Design review: a nanobody against a DUF2007 domain-containing protein

The target is a DUF2007 domain-containing protein from Hyphomicrobiales.

Target sequence: MEIIARVPDATLARSLIVALRAYGFHPEDAQDGGLPGITDPIFGRGVPIRVPEEEAEDCRVLAAELLKEMQAR

Starting nanobody, numbered sequentially along the chain: EVQLVESGGGLVQPGGSLRLSCAASGFPVRIYEISWVRQAPGKGLEWVSYIKGRNAEINYADSVKGRFTISRDNSKNTLYLQMNSLRAEDTASYYCARNGPLTGEFAVWGQGTLVTVSS

In silico complex, binder last:
């Protein structure tokens, strides 16, 4: 598993994961790993989004475009 | 630069077949939703088919289901539309278009290829 994006909150993370799955990627579930403190502003801003390593290159391309659209709304 | 270029149109008799190509550049076809869309003379745009994402999800308009087959070759960065059992009502300019990943709007278009089905 490889981190391909960090997003500012769990709602955005969940939306991104749903959209990535619709495009055939396999991101970890929004409840993945049970790490609810990751949005802590001191140690790292945002929720990490993880995918299998073989998906990471393509997934970064799509995730960047999706986040741009989601945050522009 | 992001581009889509259609080819393979022409004149064909009813019941005939054609294969259209859509060559993409500037982005990999394997990760996006790309559609075939057509416009009959004097009419609006009609969506025909899409192929979407890493898992190659495919769908067709009811008007072409069973007769048209969409496919892609990721190594050539190209989509195809195999059109069989062509009818006069399939006469149109055929475009490939990349859908926006969230909005579904057709953000990138080709210039089209004309298909004429006539006796």

Every structure and every outcome below was computed; verdicts rest on predicted interface quality, and no affinity was measured.

Trial 1 tested P101V, a single mutation in CDR3. Relative to the parent, here the starting design, binding was predicted to improve plainly. P101 had made a backbone hydrogen bond to the target's Y23 and packed against Y23, L62, E65, L66 and E69. V101 kept only the packing on L62, E65 and L66, and the binder's E33 also lost its contact with Y23. The shorter contact list does not explain the gain. V101 was carried forward.

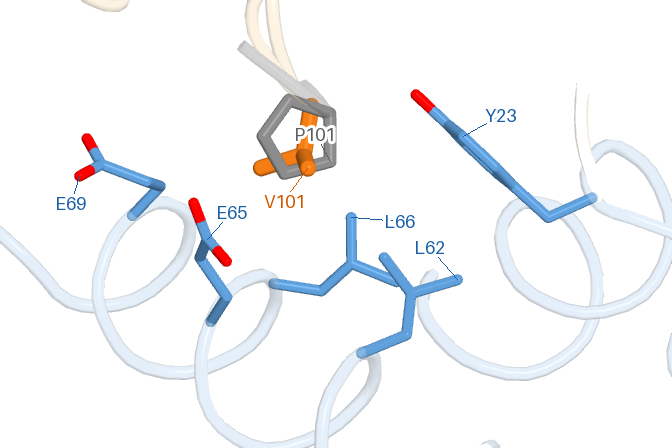
Close-up of P101V, with the old side chain in gray, the new one in orange and target residues Y23, L62, E65, L66 and E69 in blue. These views use one predicted model apiece and draw its polar contacts as dashes; a bond that most other predictions lack is treated as absent in the text.

Trial 2 tested K52V, a single mutation in CDR2. The variant's predicted affinity for the target fell far below that of the parent. In the parent, K52 lay against the target's Y23. The model could not place the variant reliably, so there are no new contacts to compare. Valine is shorter than lysine and carries no charge, which probably makes it a poor substitute beside that tyrosine. K52 stayed.

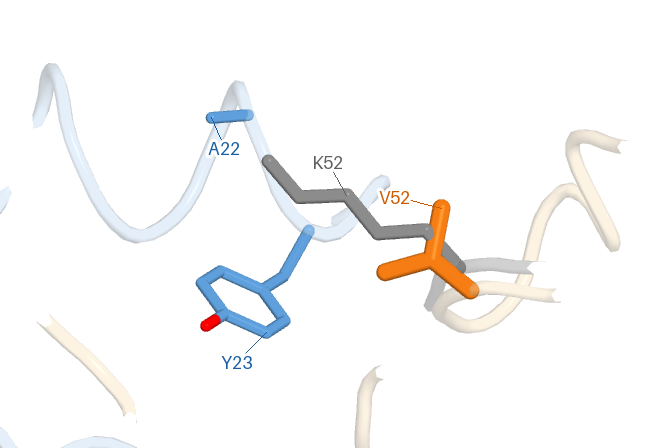
Close-up of K52V, with target residues A22 and Y23.

Trial 3 combined four mutations: K52R and R54N in CDR2, V101I and L102R in CDR3. Its affinity for the target was estimated to be far lower than that of the parent. Before the change, R54 paired with the target's D58, packed on G24, F25 and E55, and shared a backbone-to-backbone hydrogen bond with Y23. L102 packed on L66, E69 and M70. No trustworthy pose came back for the variant. Loss of R54's positive charge beside acidic E55 and D58 may have contributed, but the four changes cannot be separated. None was kept.

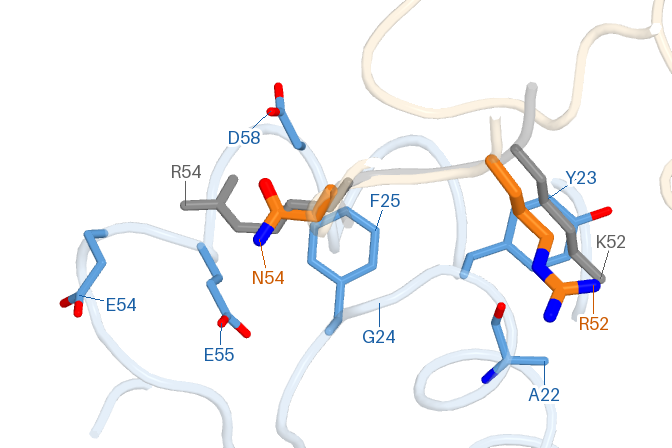
Close-up of R54N and K52R, with target residues Y23, G24, F25, E55 and D58 among those drawn.

Trial 4 paired K52N in CDR2 with V101Y in CDR3. For this variant, the predicted strength of binding shrank greatly. The parent's K52 touched the target's Y23, while V101 packed on L62, E65 and L66. With both residues replaced, the model settled on no dependable arrangement. Tyrosine is much larger than valine and may not have fitted at 101, though the pairing leaves its share of the loss unknown. The parent was unchanged.

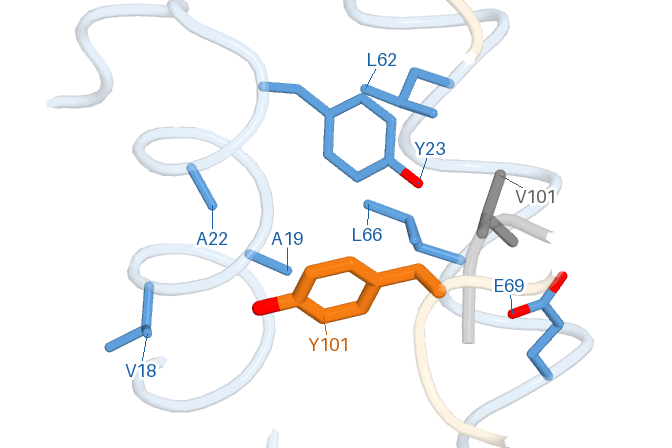
Close-up of V101Y, with target residues A22, Y23, L62, L66 and E69 among those drawn.

Trial 5 paired P28K with E33M, both in CDR1. The variant was predicted to bind the target much more tightly than the parent. P28 had no steady contact with the target, whereas K28 formed salt bridges with the target's E57 and D58. Position 33 only grazed Y23, before and after. A positive side chain facing two acids is a natural match and probably helped, although the contribution of E33M was not isolated. Both mutations were carried forward.

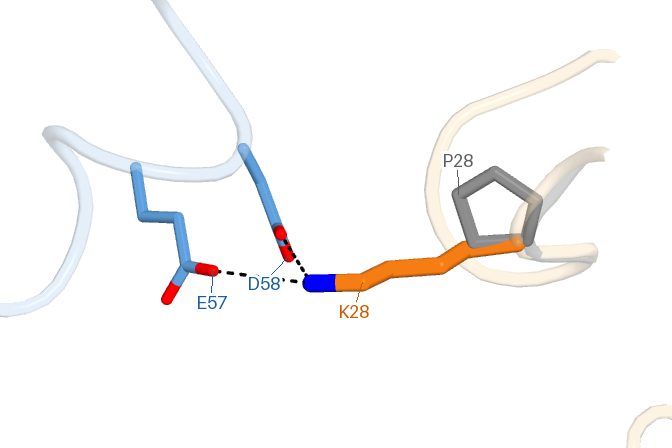
Close-up of P28K, with target residues E57 and D58.

Trial 6 combined R30Q and I34M in CDR1 with G100S and F106Y in CDR3. Relative to the parent, binding was predicted to improve plainly. R30's salt bridge with the target's D58 became a hydrogen bond from Q30. S100 gained a hydrogen bond to E69, where G100 had only brushed Y23. The backbone of L102 also bonded to E69, while V101 lost its packing there. Positions 34 and 106 had no steady target contact in either design. With K28 already supplying positive charge near D58, an uncharged residue at 30 may have been enough. The credit cannot be divided, and all four mutations were carried forward.

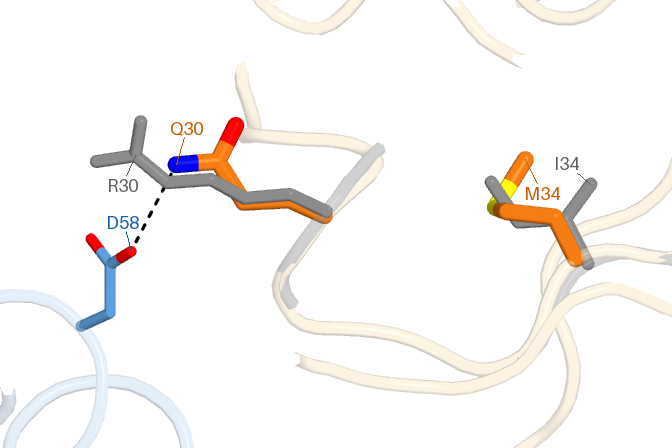
Close-up of R30Q and I34M, with target residue D58.

Trial 7 combined I31L and M33R in CDR1 with V101P and A107D in CDR3. The variant's predicted affinity fell far below the parent's. L31 still packed on the target's D58 and V61 but lost L62. P101 packed on Y23, L62 and L66, yet gave up V101's backbone hydrogen bond to Y23 and its contact with E65. R33 touched Y23 as lightly as M33 had, and position 107 made no steady contact either way. Elsewhere, K28 lost E57, Q30 lost D58 and N55 lost G24. These scattered losses are consistent with a slightly shifted binder, but no single mutation can be blamed. None was kept.

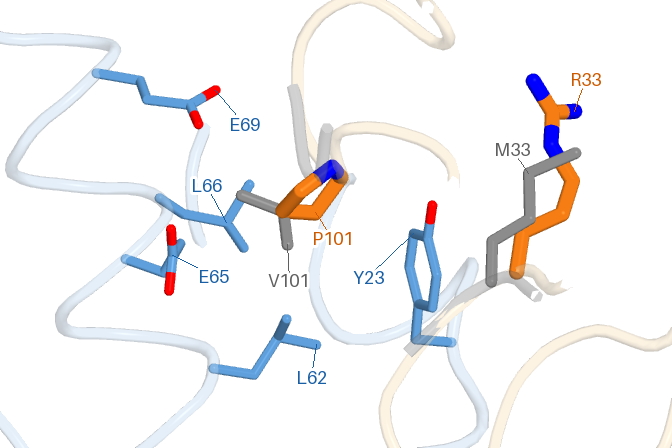
Close-up of V101P and M33R, with target residues Y23, L62, E65, L66 and E69.

Trial 8 combined K52G and R54K in CDR2 with V101A and T103S in CDR3. Its affinity was estimated to be far lower than that of the parent. G52 no longer reached the target's Y23. K54 preserved all of R54's listed contacts. A101 made backbone hydrogen bonds to Y23, E65 and E69 but lost its packing on L62, and S103 added a backbone hydrogen bond to E69 as S100 lost its own. Glycine and alanine offer less side chain to pack, a likely part of the loss, and the added hydrogen bonds did not make up for it. The parent stood.

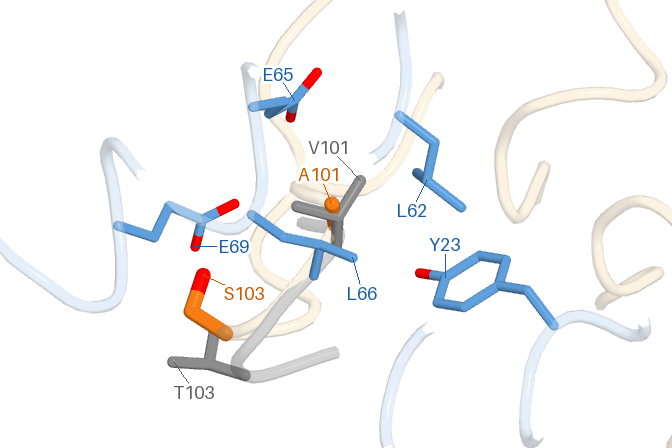
Close-up of V101A and T103S, with target residues Y23, L62, E65, L66 and E69.

Trial 9 combined Y32K in CDR1, E57F in CDR2, and L102F and T103V in CDR3. For this variant, the predicted strength of binding shrank greatly. The parent's Y32 packed on and hydrogen-bonded to the target's E65, and L102 packed on E69 and M70 while its backbone bonded to E69. The binder's own E57 and T103 made only slight contact, with A22 and E69 respectively. The variant's pose was too uncertain to read. Lysine could in principle pair with acidic E65, so charge at 32 does not account for the result. All four mutations were dropped.

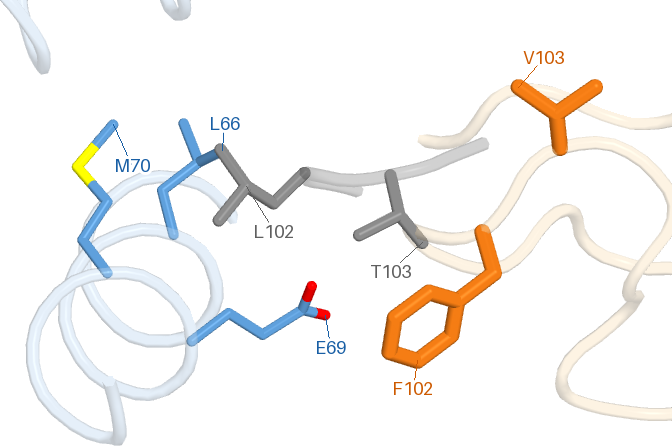
Close-up of L102F and T103V laid onto the earlier design's pose, with target residues L66, E69 and M70.

Trial 10 paired Y32L in CDR1 with K52I in CDR2. The variant was predicted to bind the target far more loosely than the parent. Y32 had held the target's E65 by packing and a hydrogen bond, and K52 had packed on Y23. Neither replacement could be placed with confidence. Leucine's side chain cannot form a hydrogen bond, so the link to E65 would be lost, but the two effects remain entangled. The parent was retained.

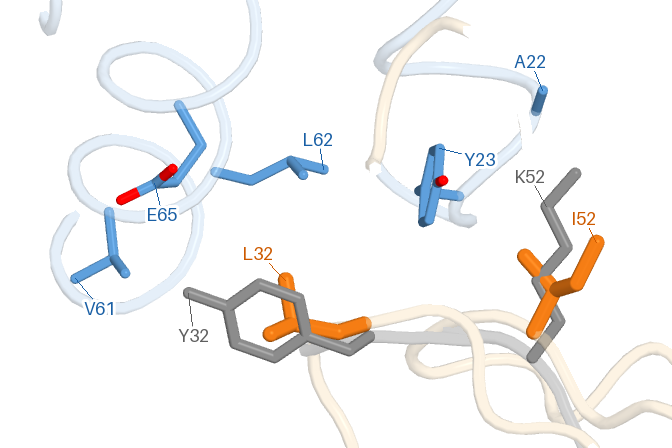
Close-up of Y32L and K52I, with target residues A22, Y23, V61, L62 and E65.

Trial 11 combined K28T in CDR1, K52I in CDR2, and S100R and V101P in CDR3. Relative to the parent, binding was predicted to deteriorate plainly. T28 lost both salt bridges, to the target's E57 and D58, and R100 merely grazed Y23 and E69 where S100 had hydrogen-bonded to E69. I52 still packed on Y23, and P101 matched V101's listed contacts. Q30 lost D58 and R54 lost E55, despite new packing by Y32 on L62 and M33 on Y23. The missing positive charge at 28 is a reasonable partial explanation. Nothing was kept.

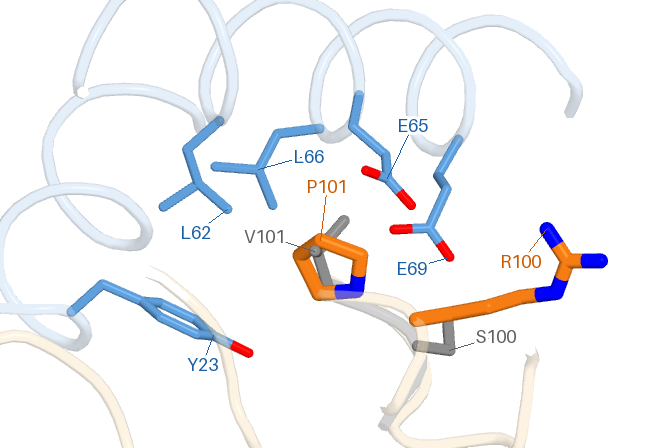
Close-up of V101P and S100R, with target residues Y23, L62, E65, L66 and E69.

Trial 12 tested V101L alone. The variant's predicted affinity fell plainly below that of the parent. L101 actually touched more of the target, adding packing on Y23 and E69 and a backbone hydrogen bond to E69. But K28 lost its salt bridge with E57, and Y32 exchanged its hold on E65 for packing on L62; I31 also reached F25. Leucine's extra bulk may have displaced these neighbours. V101 stayed.

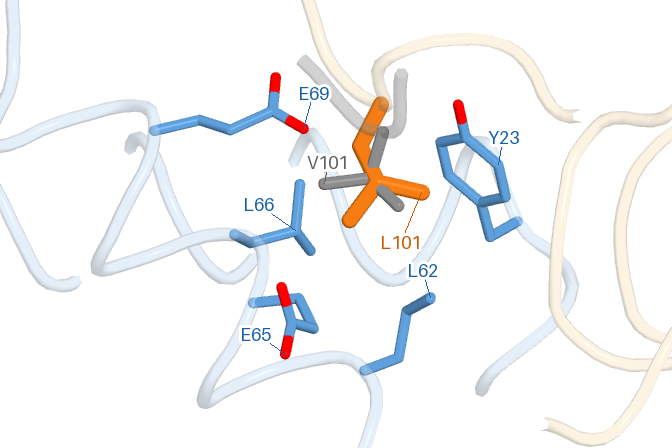
Close-up of V101L, with target residues Y23, L62, E65, L66 and E69.

Trial 13 tested T103L alone in CDR3. Its affinity was estimated to be far lower than that of the parent. T103 had only skimmed the target's E69, and the variant yielded no reliable pose. Such a slight contact does not explain so large a drop; a greasy side chain near an acid may be unwelcome, but that is only a partial guess. T103 was retained.

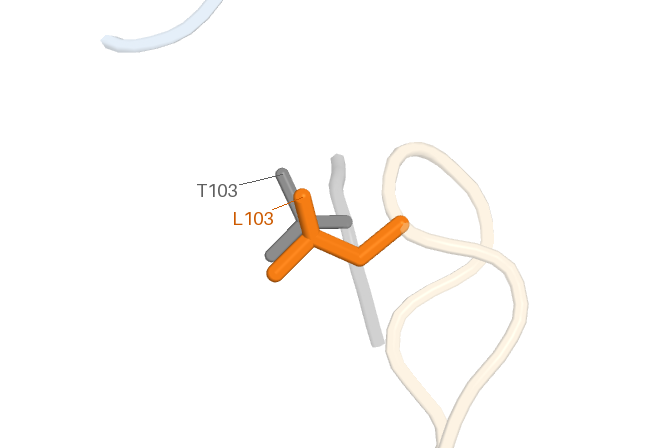
Close-up of T103L, where no target residue lies close enough to be drawn.

Trial 14 tested V101M alone. For this variant, the predicted strength of binding shrank greatly. As with leucine, M101 gained packing on the target's Y23 and E69 and a backbone hydrogen bond to E69. Y32 lost its hydrogen bond to E65 while gaining packing on L62, and M33 packed on Y23. Methionine's longer side chain may have crowded the site at the expense of Y32. V101 stayed.

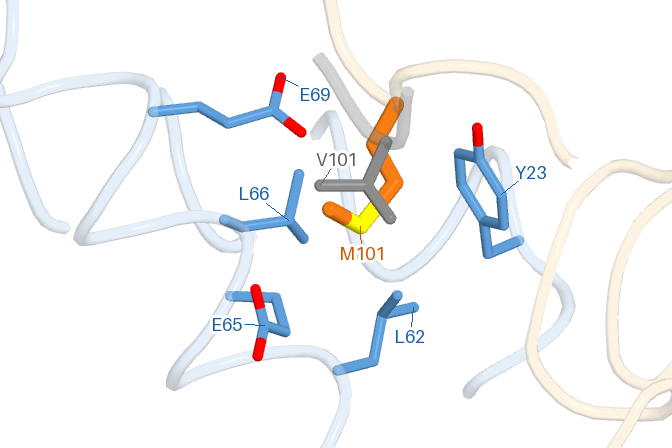
Close-up of V101M, with target residues Y23, L62, E65, L66 and E69.

Trial 15 paired K28H in CDR1 with L102I in CDR3. The variant was predicted to bind the target far more loosely than the parent. H28 kept a hydrogen bond to the target's D58 but lost E57. I102 packed on L66, E69 and M70, yet its backbone hydrogen bond to E69 was gone, as was S100's bond to the same residue. Histidine is often uncharged and so probably a weaker partner for acids, though L102I may matter as much. Both were dropped.

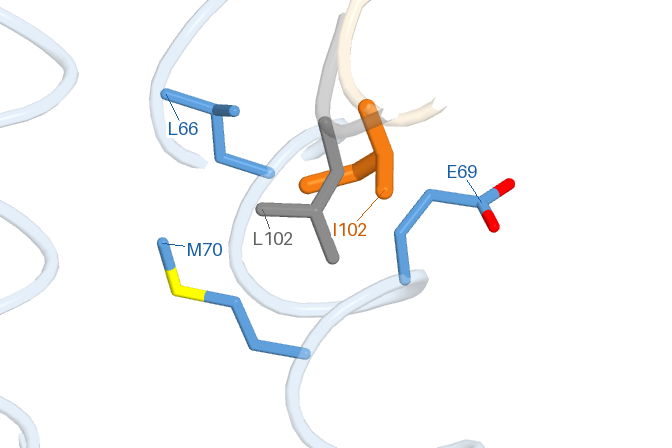
Close-up of L102I, with target residues L66, E69 and M70.

Trial 16 paired I31E in CDR1 with G53S in CDR2. Relative to the parent, binding was predicted to deteriorate greatly. I31 had packed on the target's D58, V61 and L62, while G53 barely met Y23. The variant had no pose worth interpreting. An acid at 31 would sit near D58, where like charges repel, but the effect of G53S was not separated. The parent was unchanged.

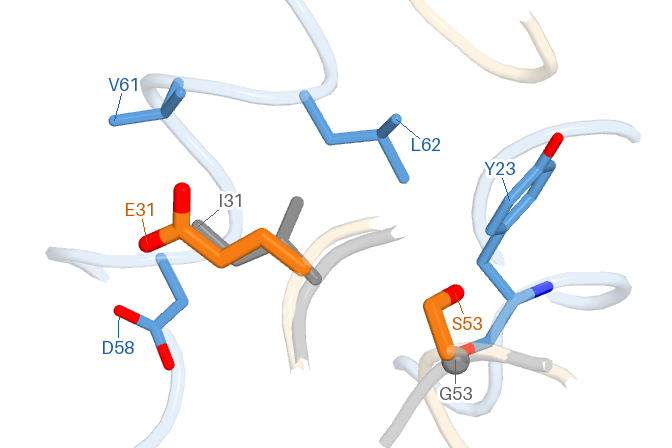
Close-up of I31E and G53S laid onto the earlier design's pose, with target residues Y23, D58, V61 and L62.

Trial 17 tested I31Y alone. The variant's predicted affinity fell far below that of the parent. The isoleucine's packing on the target's D58, V61 and L62 could not be compared with anything, because the model found no convincing placement for the tyrosine. A larger, more polar side chain probably suits this spot poorly. I31 stayed.

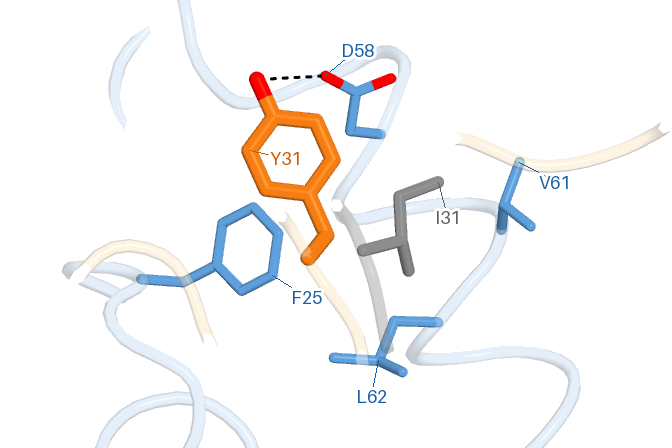
Close-up of I31Y, with target residues F25, D58, V61 and L62.

The best design overall was therefore the one from trial 6, carrying P28K, R30Q, E33M, I34M, G100S, P101V and F106Y. It was predicted to bind far better than the starting nanobody, with a confidently modelled interface.

Final design: EVQLVESGGGLVQPGGSLRLSCAASGFKVQIYMMSWVRQAPGKGLEWVSYIKGRNAEINYADSVKGRFTISRDNSKNTLYLQMNSLRAEDTASYYCARNSVLTGEYAVWGQGTLVTVSS

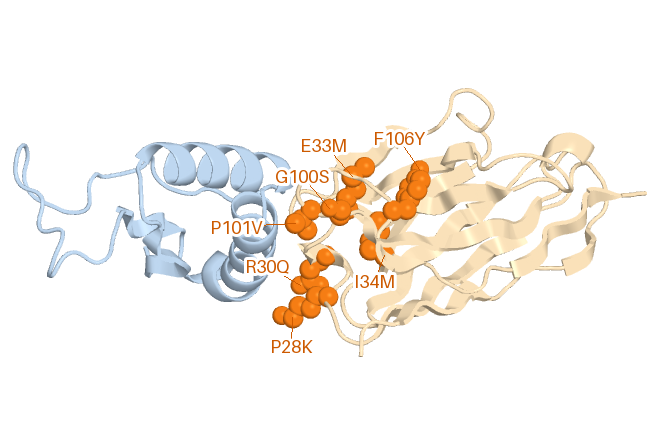
The whole final complex, with the target in pale blue, the binder in pale orange and the side chains that differ from the start as orange spheres.

What this target wants, as far as the predictions show, is a binder that answers its acidic helix without crowding the greasy patch beside it. They favor lysine at 28, facing the target's E57 and D58; threonine and histidine there appeared only in losing combinations. Glutamine at 30 can hydrogen-bond to D58, and serine at 100 to E69, but both arrived in a group, so their separate worth is unknown.

Position 31 favors isoleucine against V61 and L62. Tyrosine failed there on its own, and leucine and glutamate failed in company. Position 101 favors compact valine: leucine and methionine each lost alone despite touching more of the target, a warning against judging a mutation by its number of contacts. Proline was weaker than valine in the starting design.

Keep lysine at 52 against Y23, since valine alone was costly and no replacement appeared in a winning design. Keep threonine at 103, where leucine alone was also costly. Y32, which holds E65, and L102, which packs on E69 and M70, are best left alone too, though their replacements were only tested alongside other mutations. R54 spans Y23, G24, F25 and E55; lysine preserved those contacts, but in a losing group, so that swap remains open.